# Shaping a nanobody against a TonB family protein

The target is a TonB family protein from Alloacidobacterium.

Target sequence: MIFRMALRPASLSLLLFACATACTAQKCKGMEIKHDSPIQYPNAARAAKVQGEVVLQIHIATDGTVTADITSGPSVLAESAKRFVENWTVSWPEKDPPTACAPVLRVSYKLKEDTFSVKEKLPTHILVEAPPIETNEPSPR

Starting nanobody, numbered sequentially along its chain: DVQLVESGGGLVQPGGSLRLSCAASESIFSGYPMAWYRQGPGEQRELVAVIKSGGSTIYADSVKGRFTISRDNAKNMVYLLMSNLRPEDTAVYYCNRNRNGPWGQGTQVTVSS

All structures and binding effects here are model predictions, and experiments might show something different.

## The CDR loops around target E86 and N87

Problem: The binder's P33, in CDR1, rests against target E86 and N87. What follows from changing P to S at position 33?

Solution: The mutant is predicted to bind far worse than the starting design, which remains the current lead. No reliable pose emerges. Serine probably lacks both the packing surface and the backbone restraint of the proline ring.

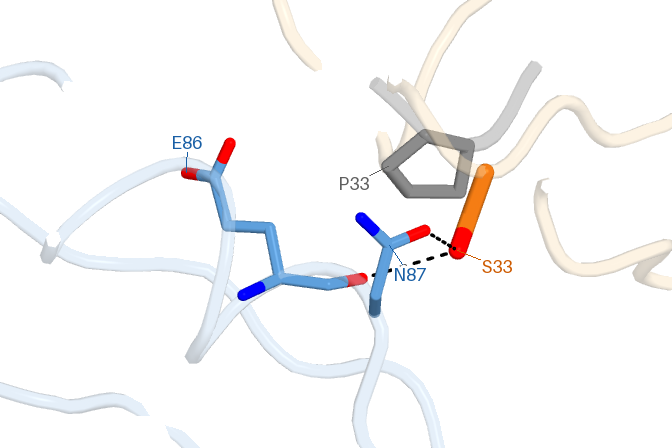
P to S at position 33 beside target E86 and N87, with the old side chain gray, the new one orange and target residues blue. Here and below, any dashes link polar atoms that lie close in one sampled model; the text follows the consensus of the predictions, so the two can differ.

Problem: In the binder's CDR2, K52 packs against target N87 and hydrogen-bonds to the W88 backbone, while S56 grazes target D36. What about K to S at position 52 with S to Y at position 56?

Solution: Predicted binding is far worse, and the pair is dropped. The complex is too uncertain to read. Serine may be too short to replace lysine, but the bulky tyrosine could also be responsible.

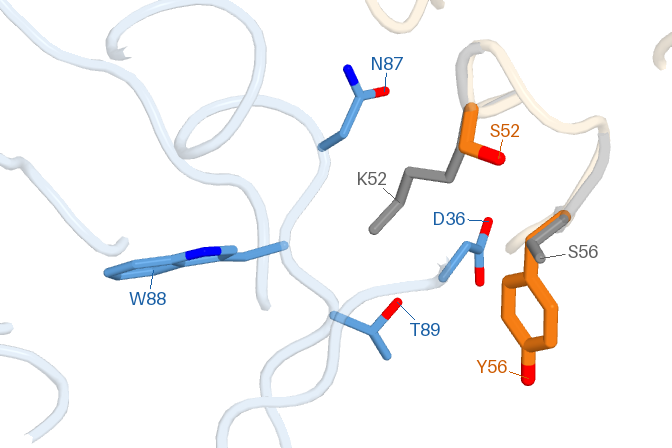
Changes K to S at 52 and S to Y at 56, overlaid on the lead's pose near target D36, N87, W88 and T89.

Problem: The binder's R99, in CDR3, forms a salt bridge with target D63. How does R to Y at position 99 fare?

Solution: This mutant is predicted to bind far worse and is set aside, with no dependable placement on the target. A neutral ring cannot form the salt bridge and may fit poorly where a flexible chain did.

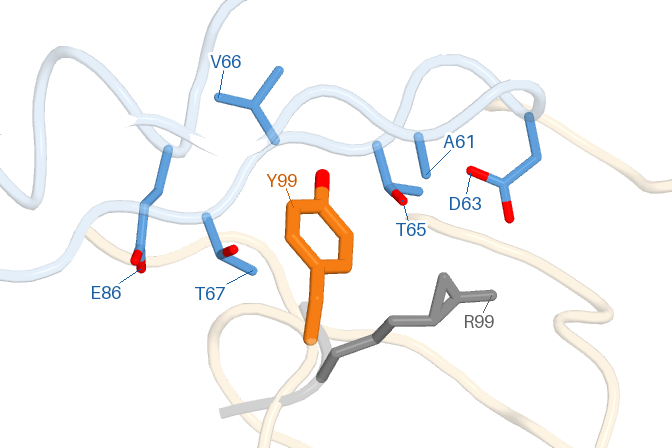
R to Y at 99, overlaid on the lead's pose near target D63, T65, V66 and T67.

Problem: Binder S30 brushes target R83, and Y32 hydrogen-bonds to E79 while packing along K82, R83 and E86 of the target helix. What comes of S to T at position 30 with Y to H at position 32?

Solution: The pair is predicted to bind worse, so the lead stands. T30 still only brushes R83, H32 packs against R83 alone, and binder N100 loses its packing on target T67. The smaller ring's reduced coverage is a likely cause, though neither change is tested alone.

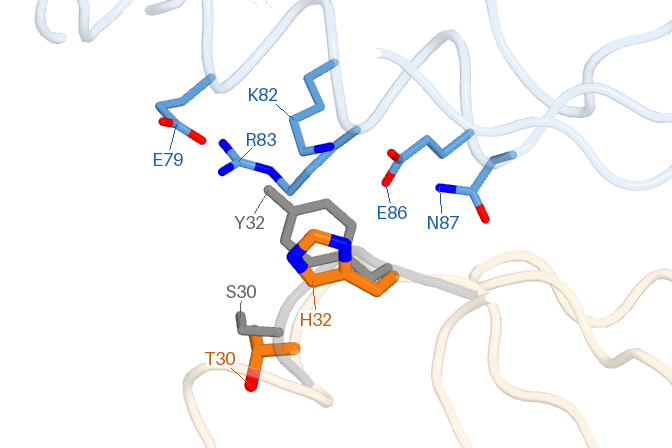
S to T at 30 and Y to H at 32, beside target E79, K82, R83 and E86.

Problem: Binder K52 meets target N87 and W88, and S53 hydrogen-bonds to N87 through both backbone and side chain. What happens with K to I at position 52 and S to Q at position 53?

Solution: The mutant is expected to bind far worse and is discarded. Its pose is unresolved. Isoleucine cannot donate lysine's hydrogen bond and glutamine may crowd N87, so either could matter.

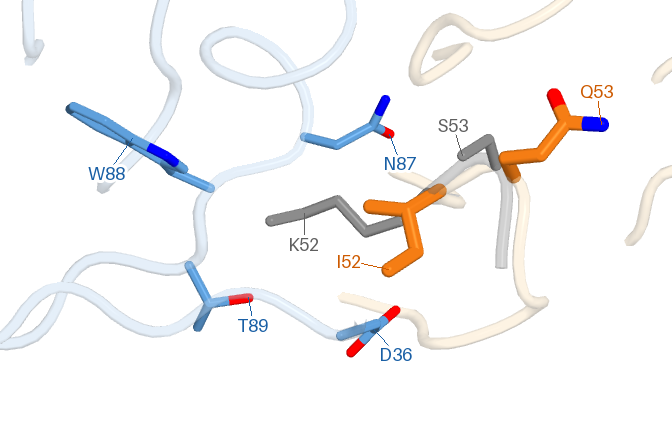
K to I at 52 and S to Q at 53, overlaid on the lead's pose near target N87 and W88.

Problem: Binder P33 lies against target E86 and N87. What is the effect of P to M at position 33?

Solution: Binding is predicted to be far worse, with no trustworthy pose, and proline stays. Nonpolar character alone seems insufficient, perhaps because methionine is long and flexible.

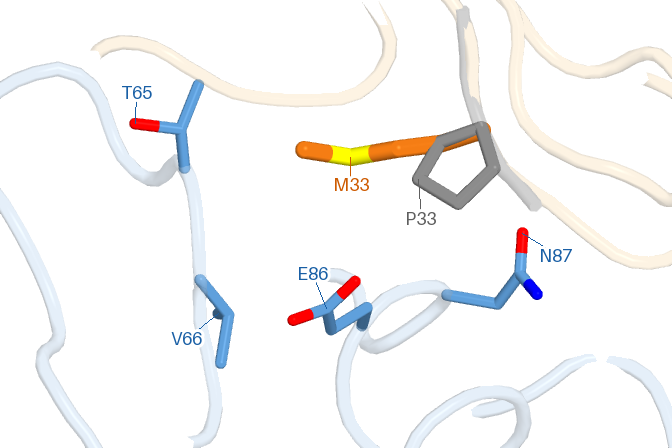
P to M at 33, overlaid on the lead's pose near target V66, E86 and N87.

Problem: Binder Y32 spans target E79, K82, R83 and E86, while S56 lightly meets D36. What results from Y to W at position 32 with S to N at position 56?

Solution: This mutant is predicted to bind better and becomes the current lead. W32 packs on E79, K82 and R83, giving up the hydrogen bond, and N56 hydrogen-bonds to target T89. Binder K52 gains a bond to the E86 backbone and binder I58 settles against G64 and T65, while binder L47 and N100 lose their packing on D63 and T67. The broad indole plausibly suits the helix's long side chains, but the credit cannot be divided between the changes.

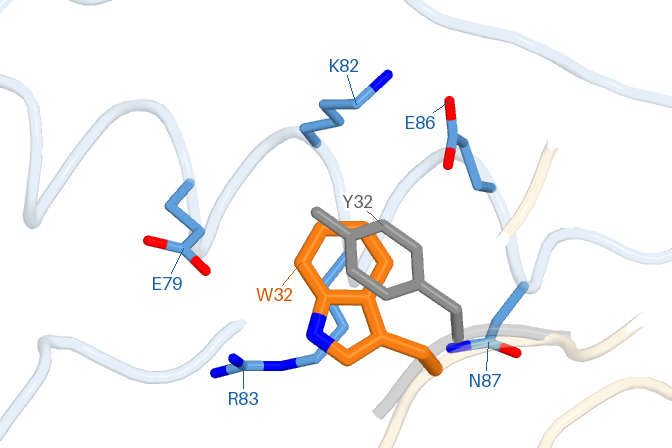
Y to W at 32, beside target E79, K82, R83 and E86.

Problem: In the new lead, binder P33 packs against target E86. How does P to L at position 33 compare?

Solution: It is predicted to bind far worse and is not kept. No convincing complex forms, possibly because leucine needs more room and leaves the loop less constrained.

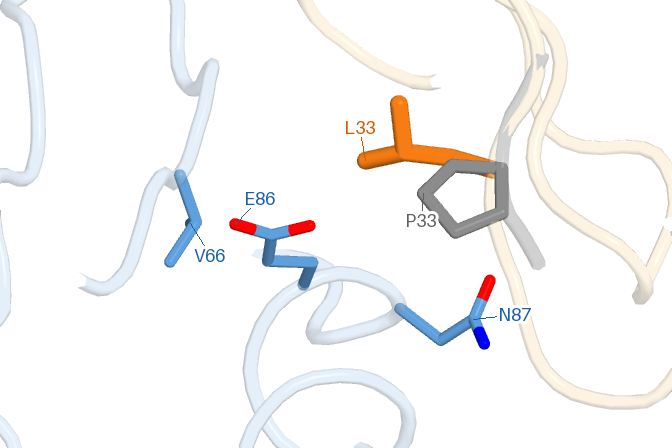
P to L at 33, overlaid on the lead's pose near target V66, E86 and N87.

Problem: Binder S53 hydrogen-bonds to target N87, and N98 in CDR3 now only skims V66, T67 and E86. What do S to I at position 53 and N to G at position 98 bring?

Solution: Predicted binding is far worse, leaving the lead unchanged. The pose is uncertain. A branched side chain might crowd N87, or glycine might loosen CDR3.

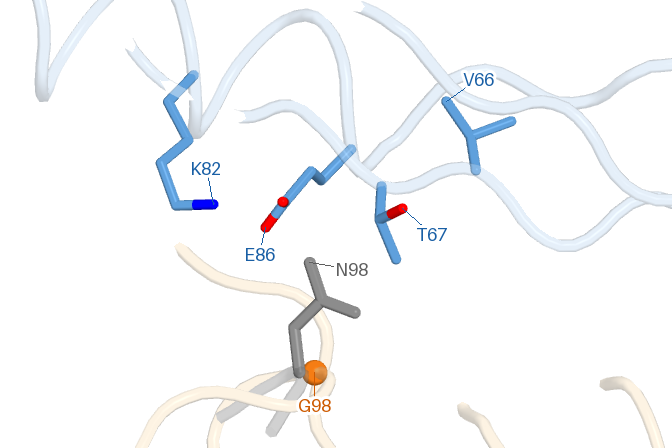
N to G at 98, overlaid on the lead's pose near target V66, T67 and E86.

Problem: With binder P33 still against target E86, what does P to Q at position 33 do?

Solution: The mutant is predicted to bind far worse, lacks a reliable pose and is dropped. Small, large, polar and nonpolar replacements have all fared poorly, suggesting that proline's particular shape and rigidity matter.

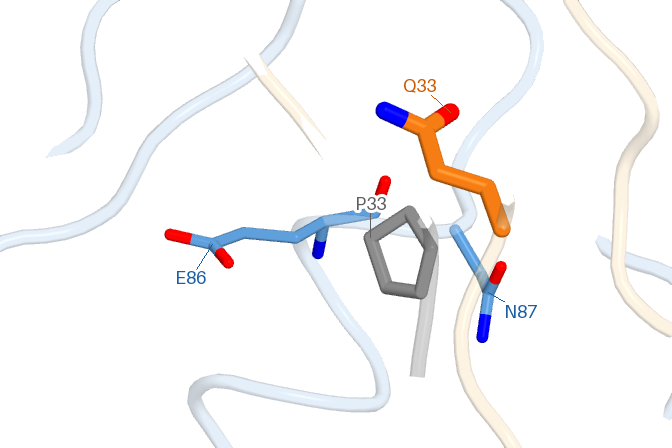
P to Q at 33, beside target E86 and N87.

## The rim and the target strands

Problem: Binder S30 grazes target R83, and N56 hydrogen-bonds to T89. What about S to K at position 30 with N to Q at position 56?

Solution: The pair is predicted to bind worse and is left behind. K30 remains marginal at R83, while Q56 bonds to target D36 instead of T89. Placing a positive charge near R83 may be unfavorable, but the contacts do not settle the cause.

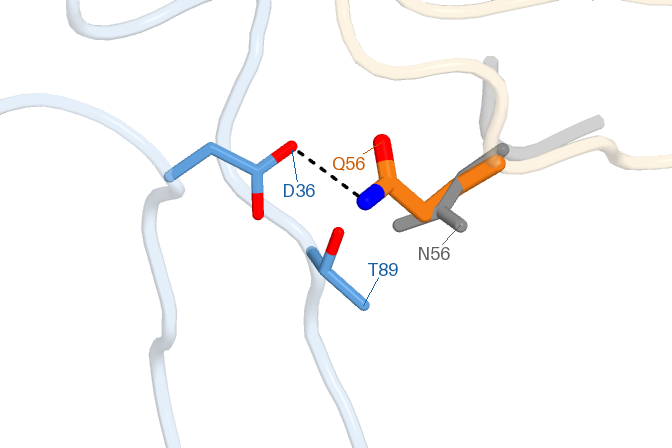
N to Q at 56, beside target D36 and T89.

Problem: Binder N98 makes only glancing contact with target V66, T67 and E86. How does N to I at position 98 fare?

Solution: This mutant is predicted to bind better and takes over as the current lead. I98 packs against T67, binder R99 also packs there, and binder I58 reaches target D63. A branched nonpolar side chain probably suits threonine's methyl group better than a loosely engaged amide does.

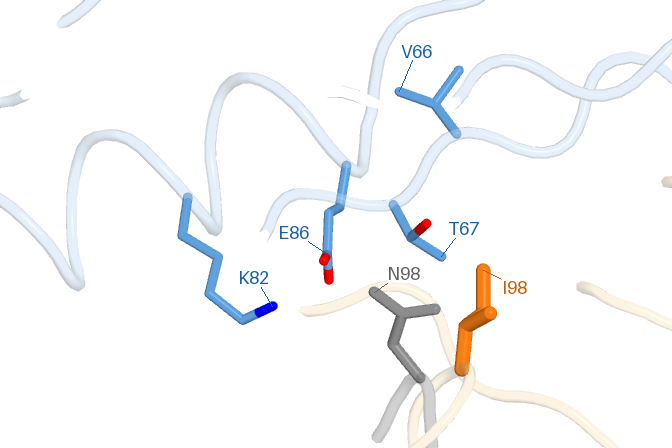
N to I at 98, beside target V66, T67, K82 and E86.

Problem: Binder S53 bonds to target N87 through backbone and side chain, and N56 bonds to T89. What follows from S to A at position 53 with N to S at position 56?

Solution: Predicted binding is about the same, and the lead is retained. A53 keeps the backbone bond to N87, while S56 only brushes T89. Both side-chain hydrogen bonds appear dispensable, perhaps because water can replace them.

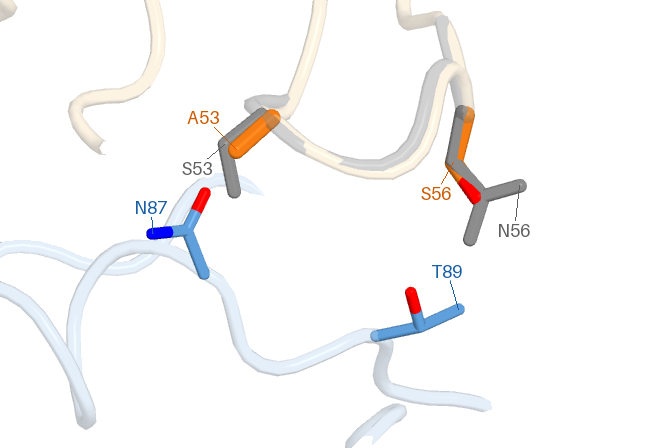
S to A at 53 and N to S at 56, beside target N87 and T89.

## The loop backbones and the flanking aspartates

Problem: Binder G31, in CDR1, hydrogen-bonds to target N87 through its backbone. What happens with G to P at position 31?

Solution: The mutant is predicted to bind far worse, so glycine stays. No credible pose is found. Proline restricts the backbone and has no amide hydrogen, which may disrupt the turn that meets N87.

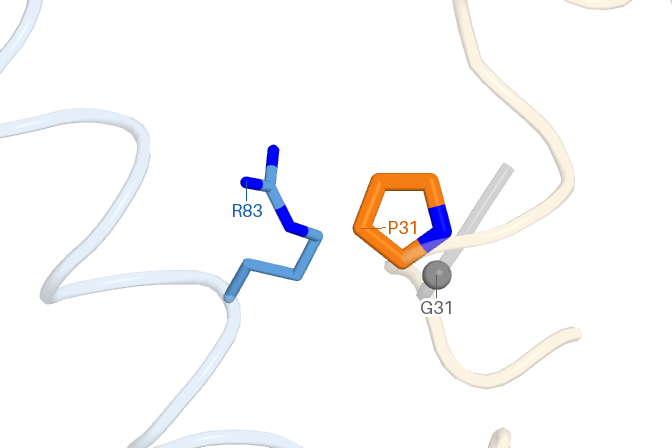
G to P at 31, overlaid on the lead's pose near target R83.

Problem: Binder S30 lightly touches target R83, as G54 in CDR2 does target D36. What comes of S to N at position 30 with G to F at position 54?

Solution: Predicted to bind better, this mutant becomes the current lead. F54 packs against D36, N30 still only grazes R83, and binder N56 loses its bond to T89. The ring's added surface against the target loop is the likelier explanation, although it is not tested alone.

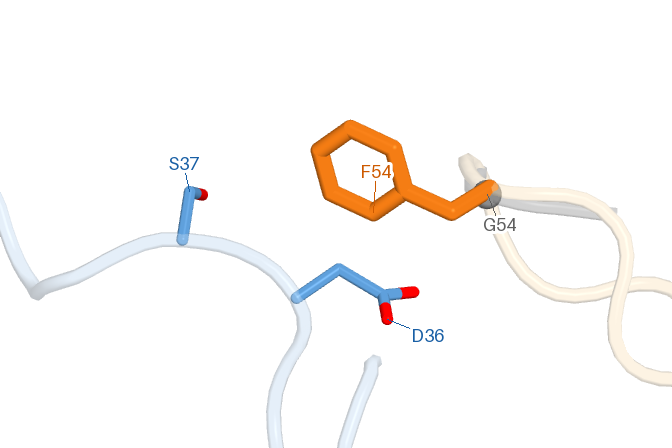
G to F at 54, beside target D36 and S37.

Problem: Binder R99 now packs on and hydrogen-bonds to target T67, and forms a salt bridge with D69. What is the effect of R to K at position 99?

Solution: The mutant is predicted to bind about equally well, and arginine is kept. K99 retains only the packing on T67. A long, flexible, positive side chain may be enough here, without those particular polar contacts.

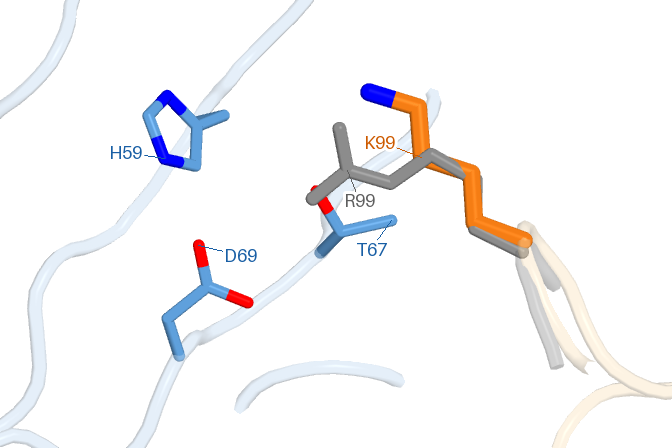
R to K at 99, beside target H59, T67 and D69.

## What the target favors

The best design carries S to N at position 30, Y to W at 32, G to F at 54, S to N at 56 and N to I at 98. It is predicted to bind far better than the start, with a confidently modelled interface.

Final sequence: DVQLVESGGGLVQPGGSLRLSCAASESIFNGWPMAWYRQGPGEQRELVAVIKSFGNTIYADSVKGRFTISRDNAKNMVYLLMSNLRPEDTAVYYCNRIRNGPWGQGTQVTVSS

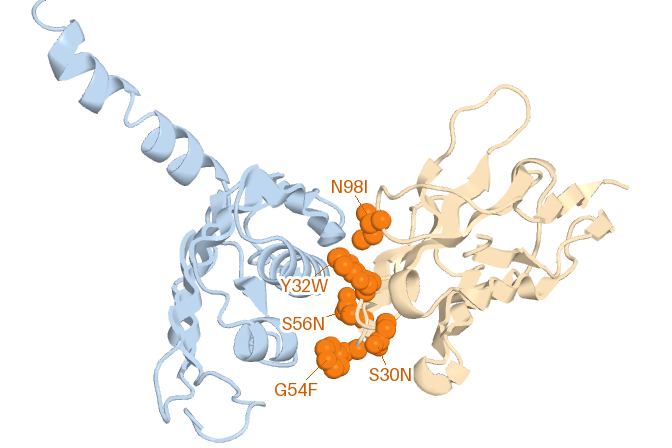
The whole final complex, with the target pale blue, the binder pale orange and side chains that differ from the start as orange spheres.

The predictions favor an interface centered on target E86 and N87, met by binder G31, P33, K52 and S53. They support keeping the glycine and proline, a lysine that reaches the target backbone, and a small residue at 53, where alanine also serves.

Around that center, they favor packing: a large aromatic at binder position 32 over target E79, K82 and R83, probably a ring at 54 against D36, and isoleucine at 98 against T67. Binder I58 covers target D63 to T65. Position 99 accepts arginine or lysine, and the hydrogen bond from 56 to target T89 appears optional.

The predictions argue against replacing binder P33 or placing proline at 31 or tyrosine at 99. With less certainty, since these changes come in pairs, they also discourage losing K52, enlarging 53, shrinking the ring at 32, or putting lysine at 30 or glycine at 98.